User: An aspartate sits amid the helical site on the Pseudomonas viridiflava methyl-accepting chemotaxis protein that this nanobody faces. How do the two meet?

Target: DADHSAQQGSTVMQSTIQTITAMSGEIANTAEVIRRLETDSGRIGKVLEVIRGIADQTNLLALNAAIEAARAGEAGRGFAVVADEVRTLAQRTAQSTAEIHQIIDTVQTGALNAVKAIENGQNRSEAGVQQVTEA

Starting nanobody: QVQLVETGGGLVQPGGSLKLSCAASGSTDPFNRAGWYRQAPGKQRELVATMSEYGRTVSEDSVKGRFTISRDNAKNTVYLQMNSLKPEDTAVYYCNARQYGDGVEEYWGQGTQVTVSS

Advisor: All structures and binding effects here are computed, not measured. That aspartate, target Asp105, hydrogen-bonds to binder Ser52, forms a salt bridge with Arg56 and lies against Tyr54, all in CDR2. Binder Arg33 and Val58 touch target Leu112, while CDR3 forms salt bridges with target Glu38 and Arg43.

User: If V58T were made, would binding suffer?

Advisor: Yes, predicted binding would suffer badly. Binder Val58 rests against target Leu112, Asn113 and Lys116, whereas the threonine design has no reliable placement. The shapes are similar, so this patch probably disfavors the polar hydroxyl.

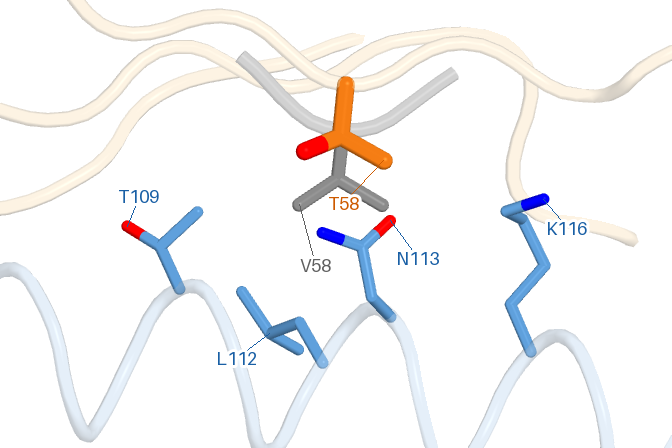
V58T overlaid on the earlier pose, with the old side chain gray, the new one orange, and target Thr109, Leu112, Asn113 and Lys116 blue. Dashes in these pictures mark polar contacts in a single prediction; a bond that most other predictions lack is treated as absent in the text.

User: How does binding shift, if at all, with Y54L?

Advisor: It shifts upward in the prediction, making this the running best. Binder Leu54 loses tyrosine's hydrogen bond to target His101 but still touches His101, Gln102 and Asp105, so the ring seems dispensable. Binder Glu53 now bonds to His101, and binder Val104 reaches target Glu38.

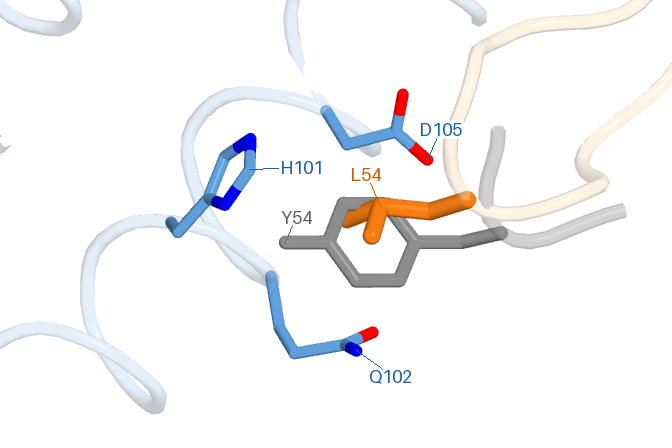
Y54L beside target His101, Gln102 and Asp105.

User: Would swapping the running best for L54I+V58Y improve our hit?

Advisor: No, a large predicted setback. Binder Leu54 sits by target His101 and binder Val58 by target Thr109 and Asn113, but this design docks uncertainly. Either altered branching or aromatic bulk could be responsible.

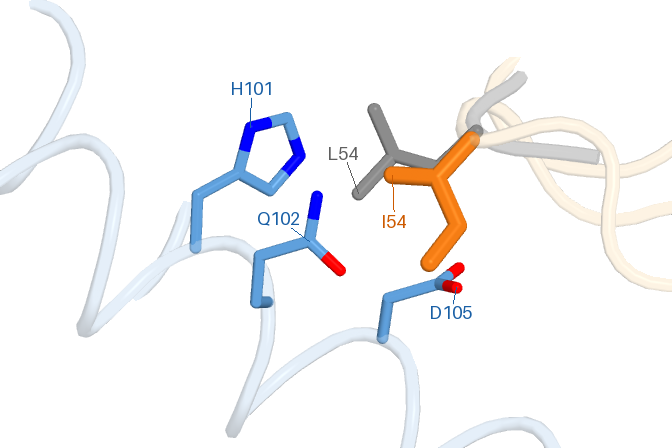
L54I overlaid on the earlier pose, near target His101, Gln102 and Asp105.

User: Is S52T likely to strengthen binding?

Advisor: No, it is predicted to weaken it greatly. Threonine retains the hydroxyl that binder Ser52 offers target Asp105, yet no convincing complex emerges. There may be no room for its methyl group.

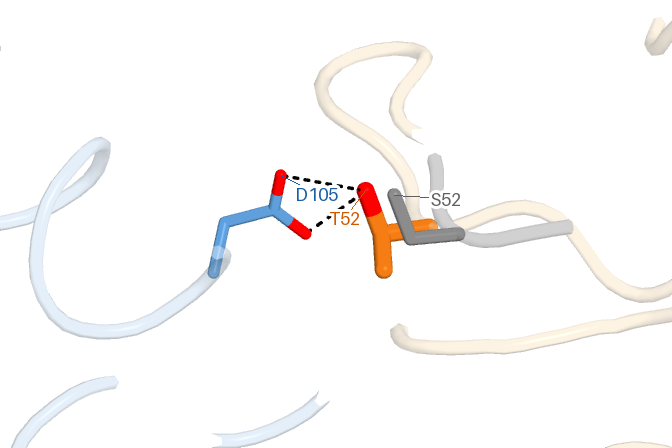
S52T beside target Asp105.

User: If L54V were made, would binding suffer?

Advisor: Yes, modelled binding would suffer severely, with no dependable arrangement. Valine is shorter and branches nearer the backbone, so it may miss leucine's contacts with target His101, Gln102 and Asp105.

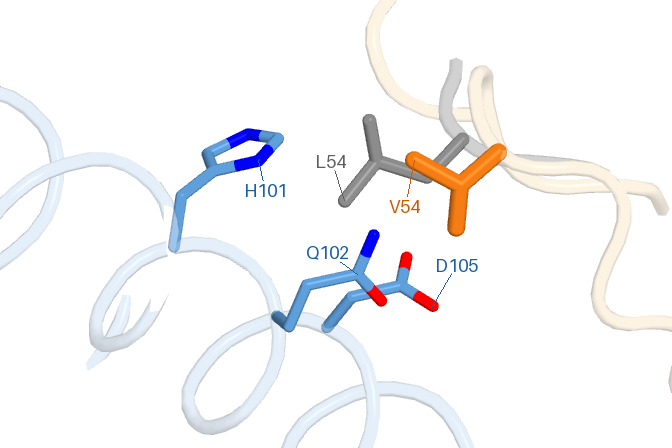
L54V beside target His101, Gln102 and Asp105.

User: How does binding shift with R33H+V58I?

Advisor: Predicted binding rises, and both mutations carry forward. Binder His33 keeps arginine's hydrogen bond to target Thr109 and contact with Leu112, and now also leans on Thr109. Binder Ile58 adds Leu112 to valine's contacts, and binder Leu54's backbone bonds to target Asp105, though a backbone bond to target Lys116 goes. Better hydrophobic coverage may explain it, but this design cannot separate the mutations.

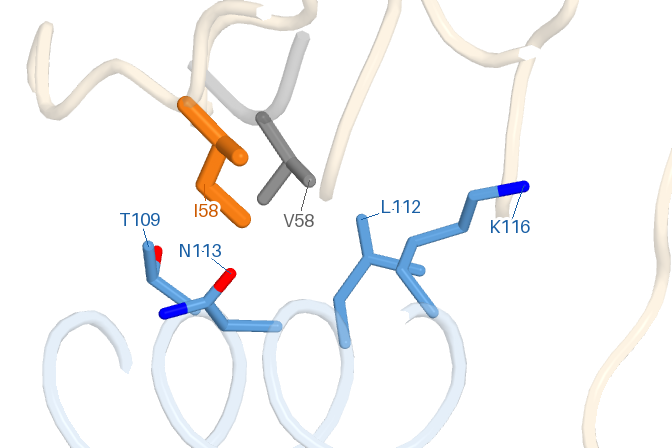
V58I beside target Thr109, Leu112, Asn113 and Lys116.

User: Would swapping in I58E+V104Y improve our hit?

Advisor: No, a computed setback. Binder Glu58 keeps target Thr109 but loses Leu112 and Asn113, while binder Tyr104 keeps target Glu38 and adds Arg35. Losing hydrophobic contact plausibly outweighs that gain.

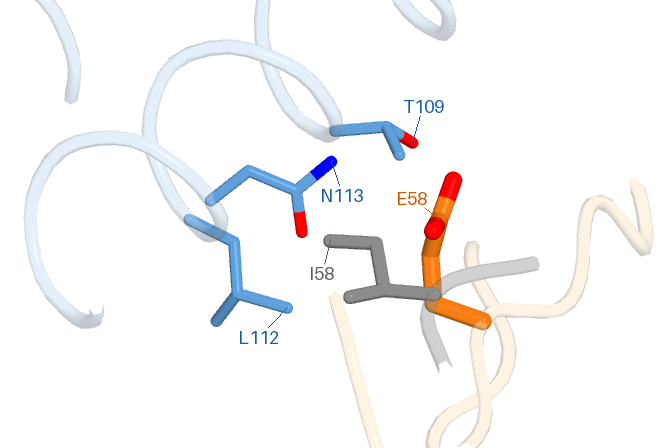
I58E beside target Thr109, Leu112 and Asn113.

User: Is R56Q+Y100H likely to strengthen binding?

Advisor: No, the prediction is roughly neutral, so neither is kept. Binder Gln56 hydrogen-bonds to target Asp105 and Thr106 but lacks arginine's salt bridge. Binder His100 keeps target Gln108 and trades Glu38 for Gly42, Gly45 and Lys46. Gains and losses may cancel.

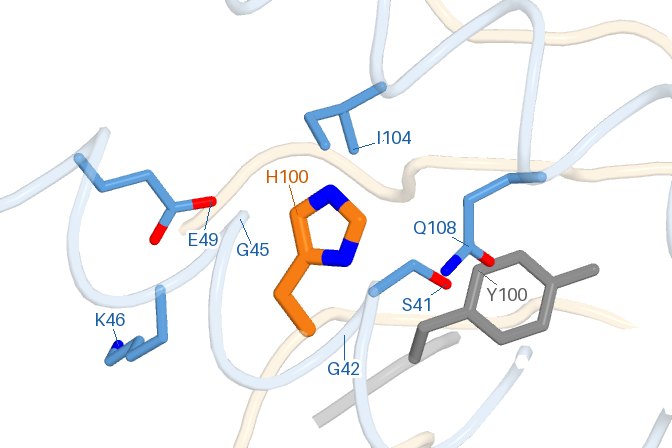
Y100H among target Gly42, Gly45, Lys46, Gln108 and their neighbors.

User: If R98K were made, would binding suffer?

Advisor: Yes, predicted binding would fall sharply. Binder Arg98 forms a salt bridge with target Glu38 and lies against Leu112; lysine loses the bridge and only grazes Leu112. Charge alone seems insufficient without arginine's reach and broad tip.

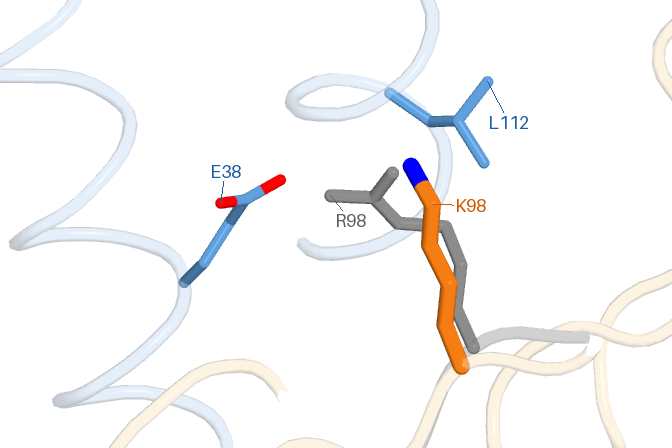
R98K beside target Glu38 and Leu112.

User: How does binding shift with R56N+G103Y?

Advisor: Upward, as modelled, giving a new running best. Binder Asn56 replaces the salt bridge to target Asp105 with a hydrogen bond, keeps Thr109, and loses Gln102 and Thr106. Binder Tyr103, like glycine, hardly reaches target Thr39. These contacts do not explain the gain.

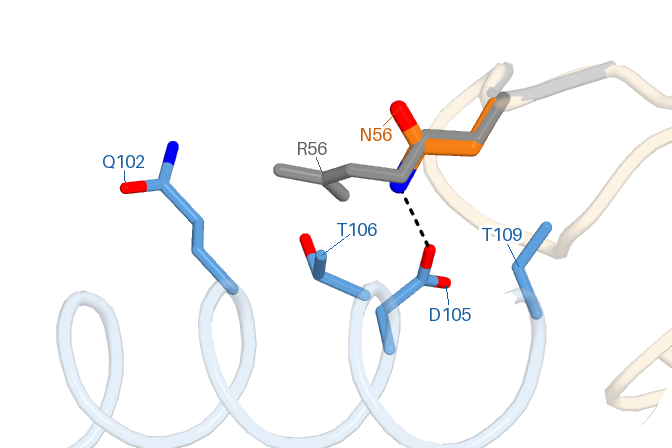
R56N beside target Gln102, Asp105, Thr106 and Thr109.

User: Would swapping the running best for H33R improve our hit?

Advisor: No, a predicted setback, which supports histidine's own contribution. Binder Arg33 retains target Thr109 and Leu112 but loses Gln108. Binder Leu54's backbone bond to target Asp105 and binder Asp102's bridge to target Arg43 also disappear, suggesting the compact ring seats the loops better.

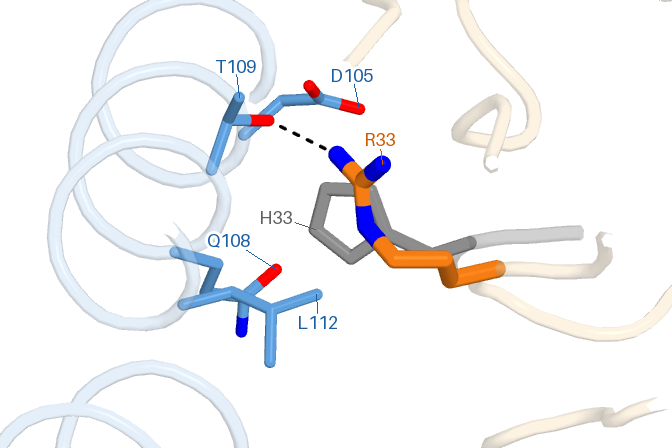
H33R beside target Asp105, Gln108, Thr109 and Leu112.

User: Is L54K+V104I likely to strengthen binding?

Advisor: No, it is expected to weaken it. Binder Lys54 preserves leucine's contacts, and binder Ile104 adds target Arg35 to Glu38, so the contacts give no clear cause. Partly burying lysine's charge is one possibility.

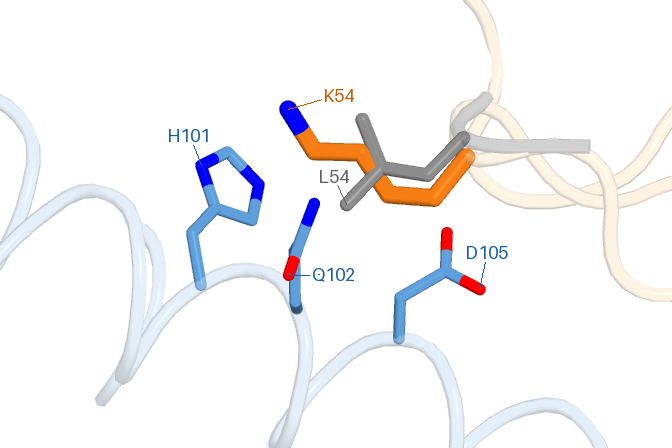
L54K beside target His101, Gln102 and Asp105.

User: If Y103M were made, would binding suffer?

Advisor: No, predicted binding would hold about steady, and binder Tyr103 stays. Both side chains merely brush target Thr39, which probably explains the indifference.

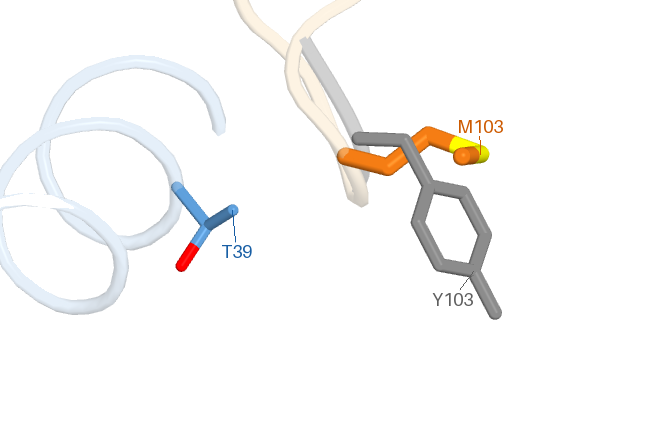
Y103M beside target Thr39.

User: How does binding shift with T50M+S52H?

Advisor: Steeply downward in the prediction, with no trustworthy placement. Binder Thr50 only skims target Leu112, while binder Ser52 bonds to target Asp105. Histidine may crowd that aspartate, though methionine could contribute too.

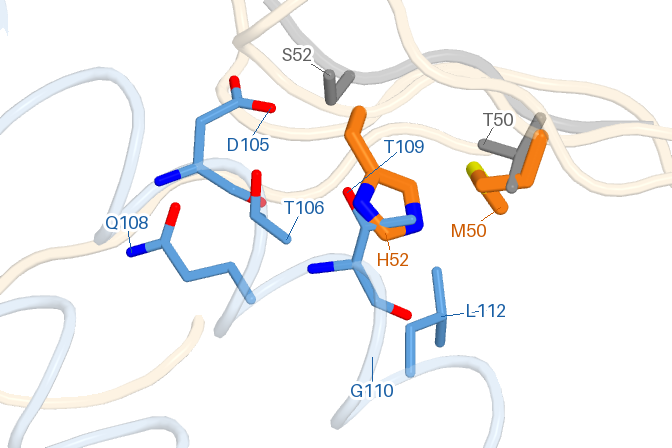
T50M+S52H overlaid on the earlier pose, near target Asp105, Gln108, Thr109 and Leu112.

User: Would swapping in I58E alone improve our hit?

Advisor: No, a modelled setback. Binder Glu58 touches target Thr109 and hydrogen-bonds to Asn113, but gives up isoleucine's contact with Leu112. A polar bond apparently cannot replace that hydrophobic fit.

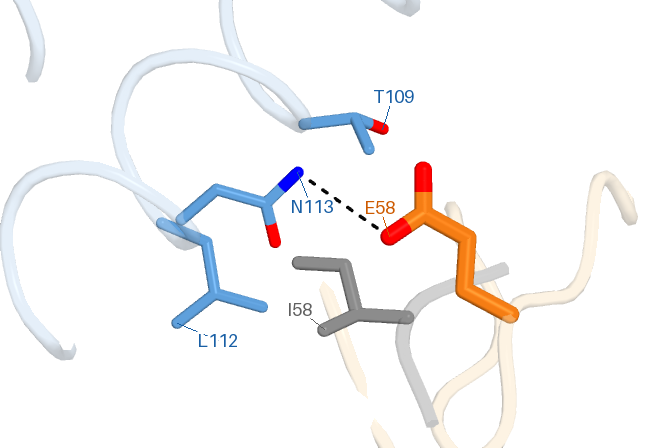
I58E beside target Thr109, Leu112 and Asn113.

User: Is N56D likely to strengthen binding?

Advisor: No, computed binding is much weaker and the docking uncertain. Binder Asn56 can donate a hydrogen bond to target Asp105; aspartate cannot, and the negative charges probably repel.

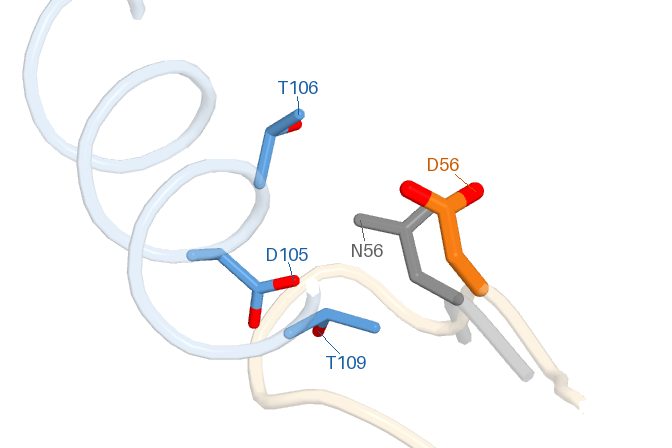
N56D overlaid on the earlier pose, near target Asp105, Thr106 and Thr109.

User: If S52N were made, would binding suffer?

Advisor: Yes, predicted binding would suffer heavily, with no credible complex. Asparagine can donate hydrogen bonds, but like threonine and histidine it may be too large where binder Ser52 meets target Asp105.

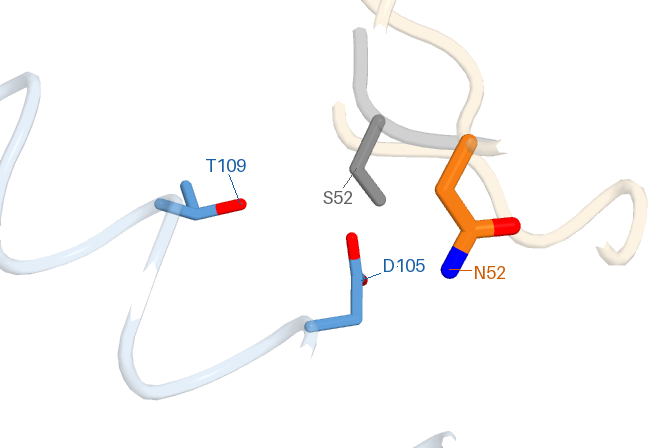
S52N beside target Asp105 and Thr109.

User: Which design comes out best overall?

Advisor: R33H+Y54L+R56N+V58I+G103Y is predicted to bind far better than the start, with moderate confidence in its interface.

Final nanobody: QVQLVETGGGLVQPGGSLKLSCAASGSTDPFNHAGWYRQAPGKQRELVATMSELGNTISEDSVKGRFTISRDNAKNTVYLQMNSLKPEDTAVYYCNARQYGDYVEEYWGQGTQVTVSS

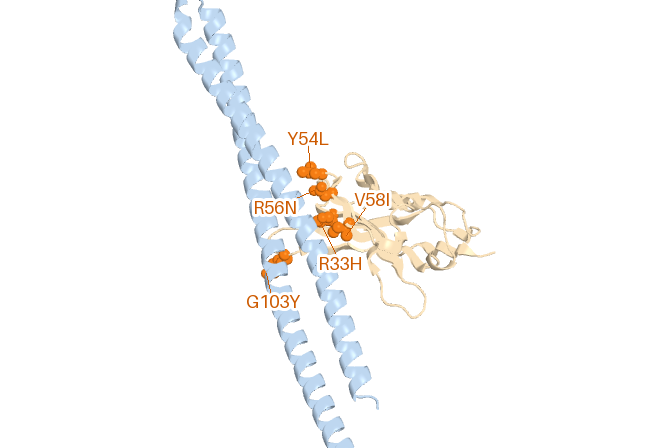
The final complex, with the target pale blue, the binder pale orange and side chains that differ from the start as orange spheres.

User: What does this target want from a binder?

Advisor: Around target Asp105, the predictions favor small hydrogen-bond donors, binder Ser52 and Asn56, although Asn56's benefit is never separated from that of the peripheral Tyr103. Binder Leu54 suits the adjoining target His101 and Gln102. Around target Thr109 and Leu112, they favor binder His33's compact ring and Ile58's hydrocarbon chain, with binder Arg98 spanning from that leucine to target Glu38.

On the binder, they argue against enlarging Ser52, shortening Leu54 to valine, placing a negative charge at 56 or a polar side chain at 58, and substituting lysine for Arg98.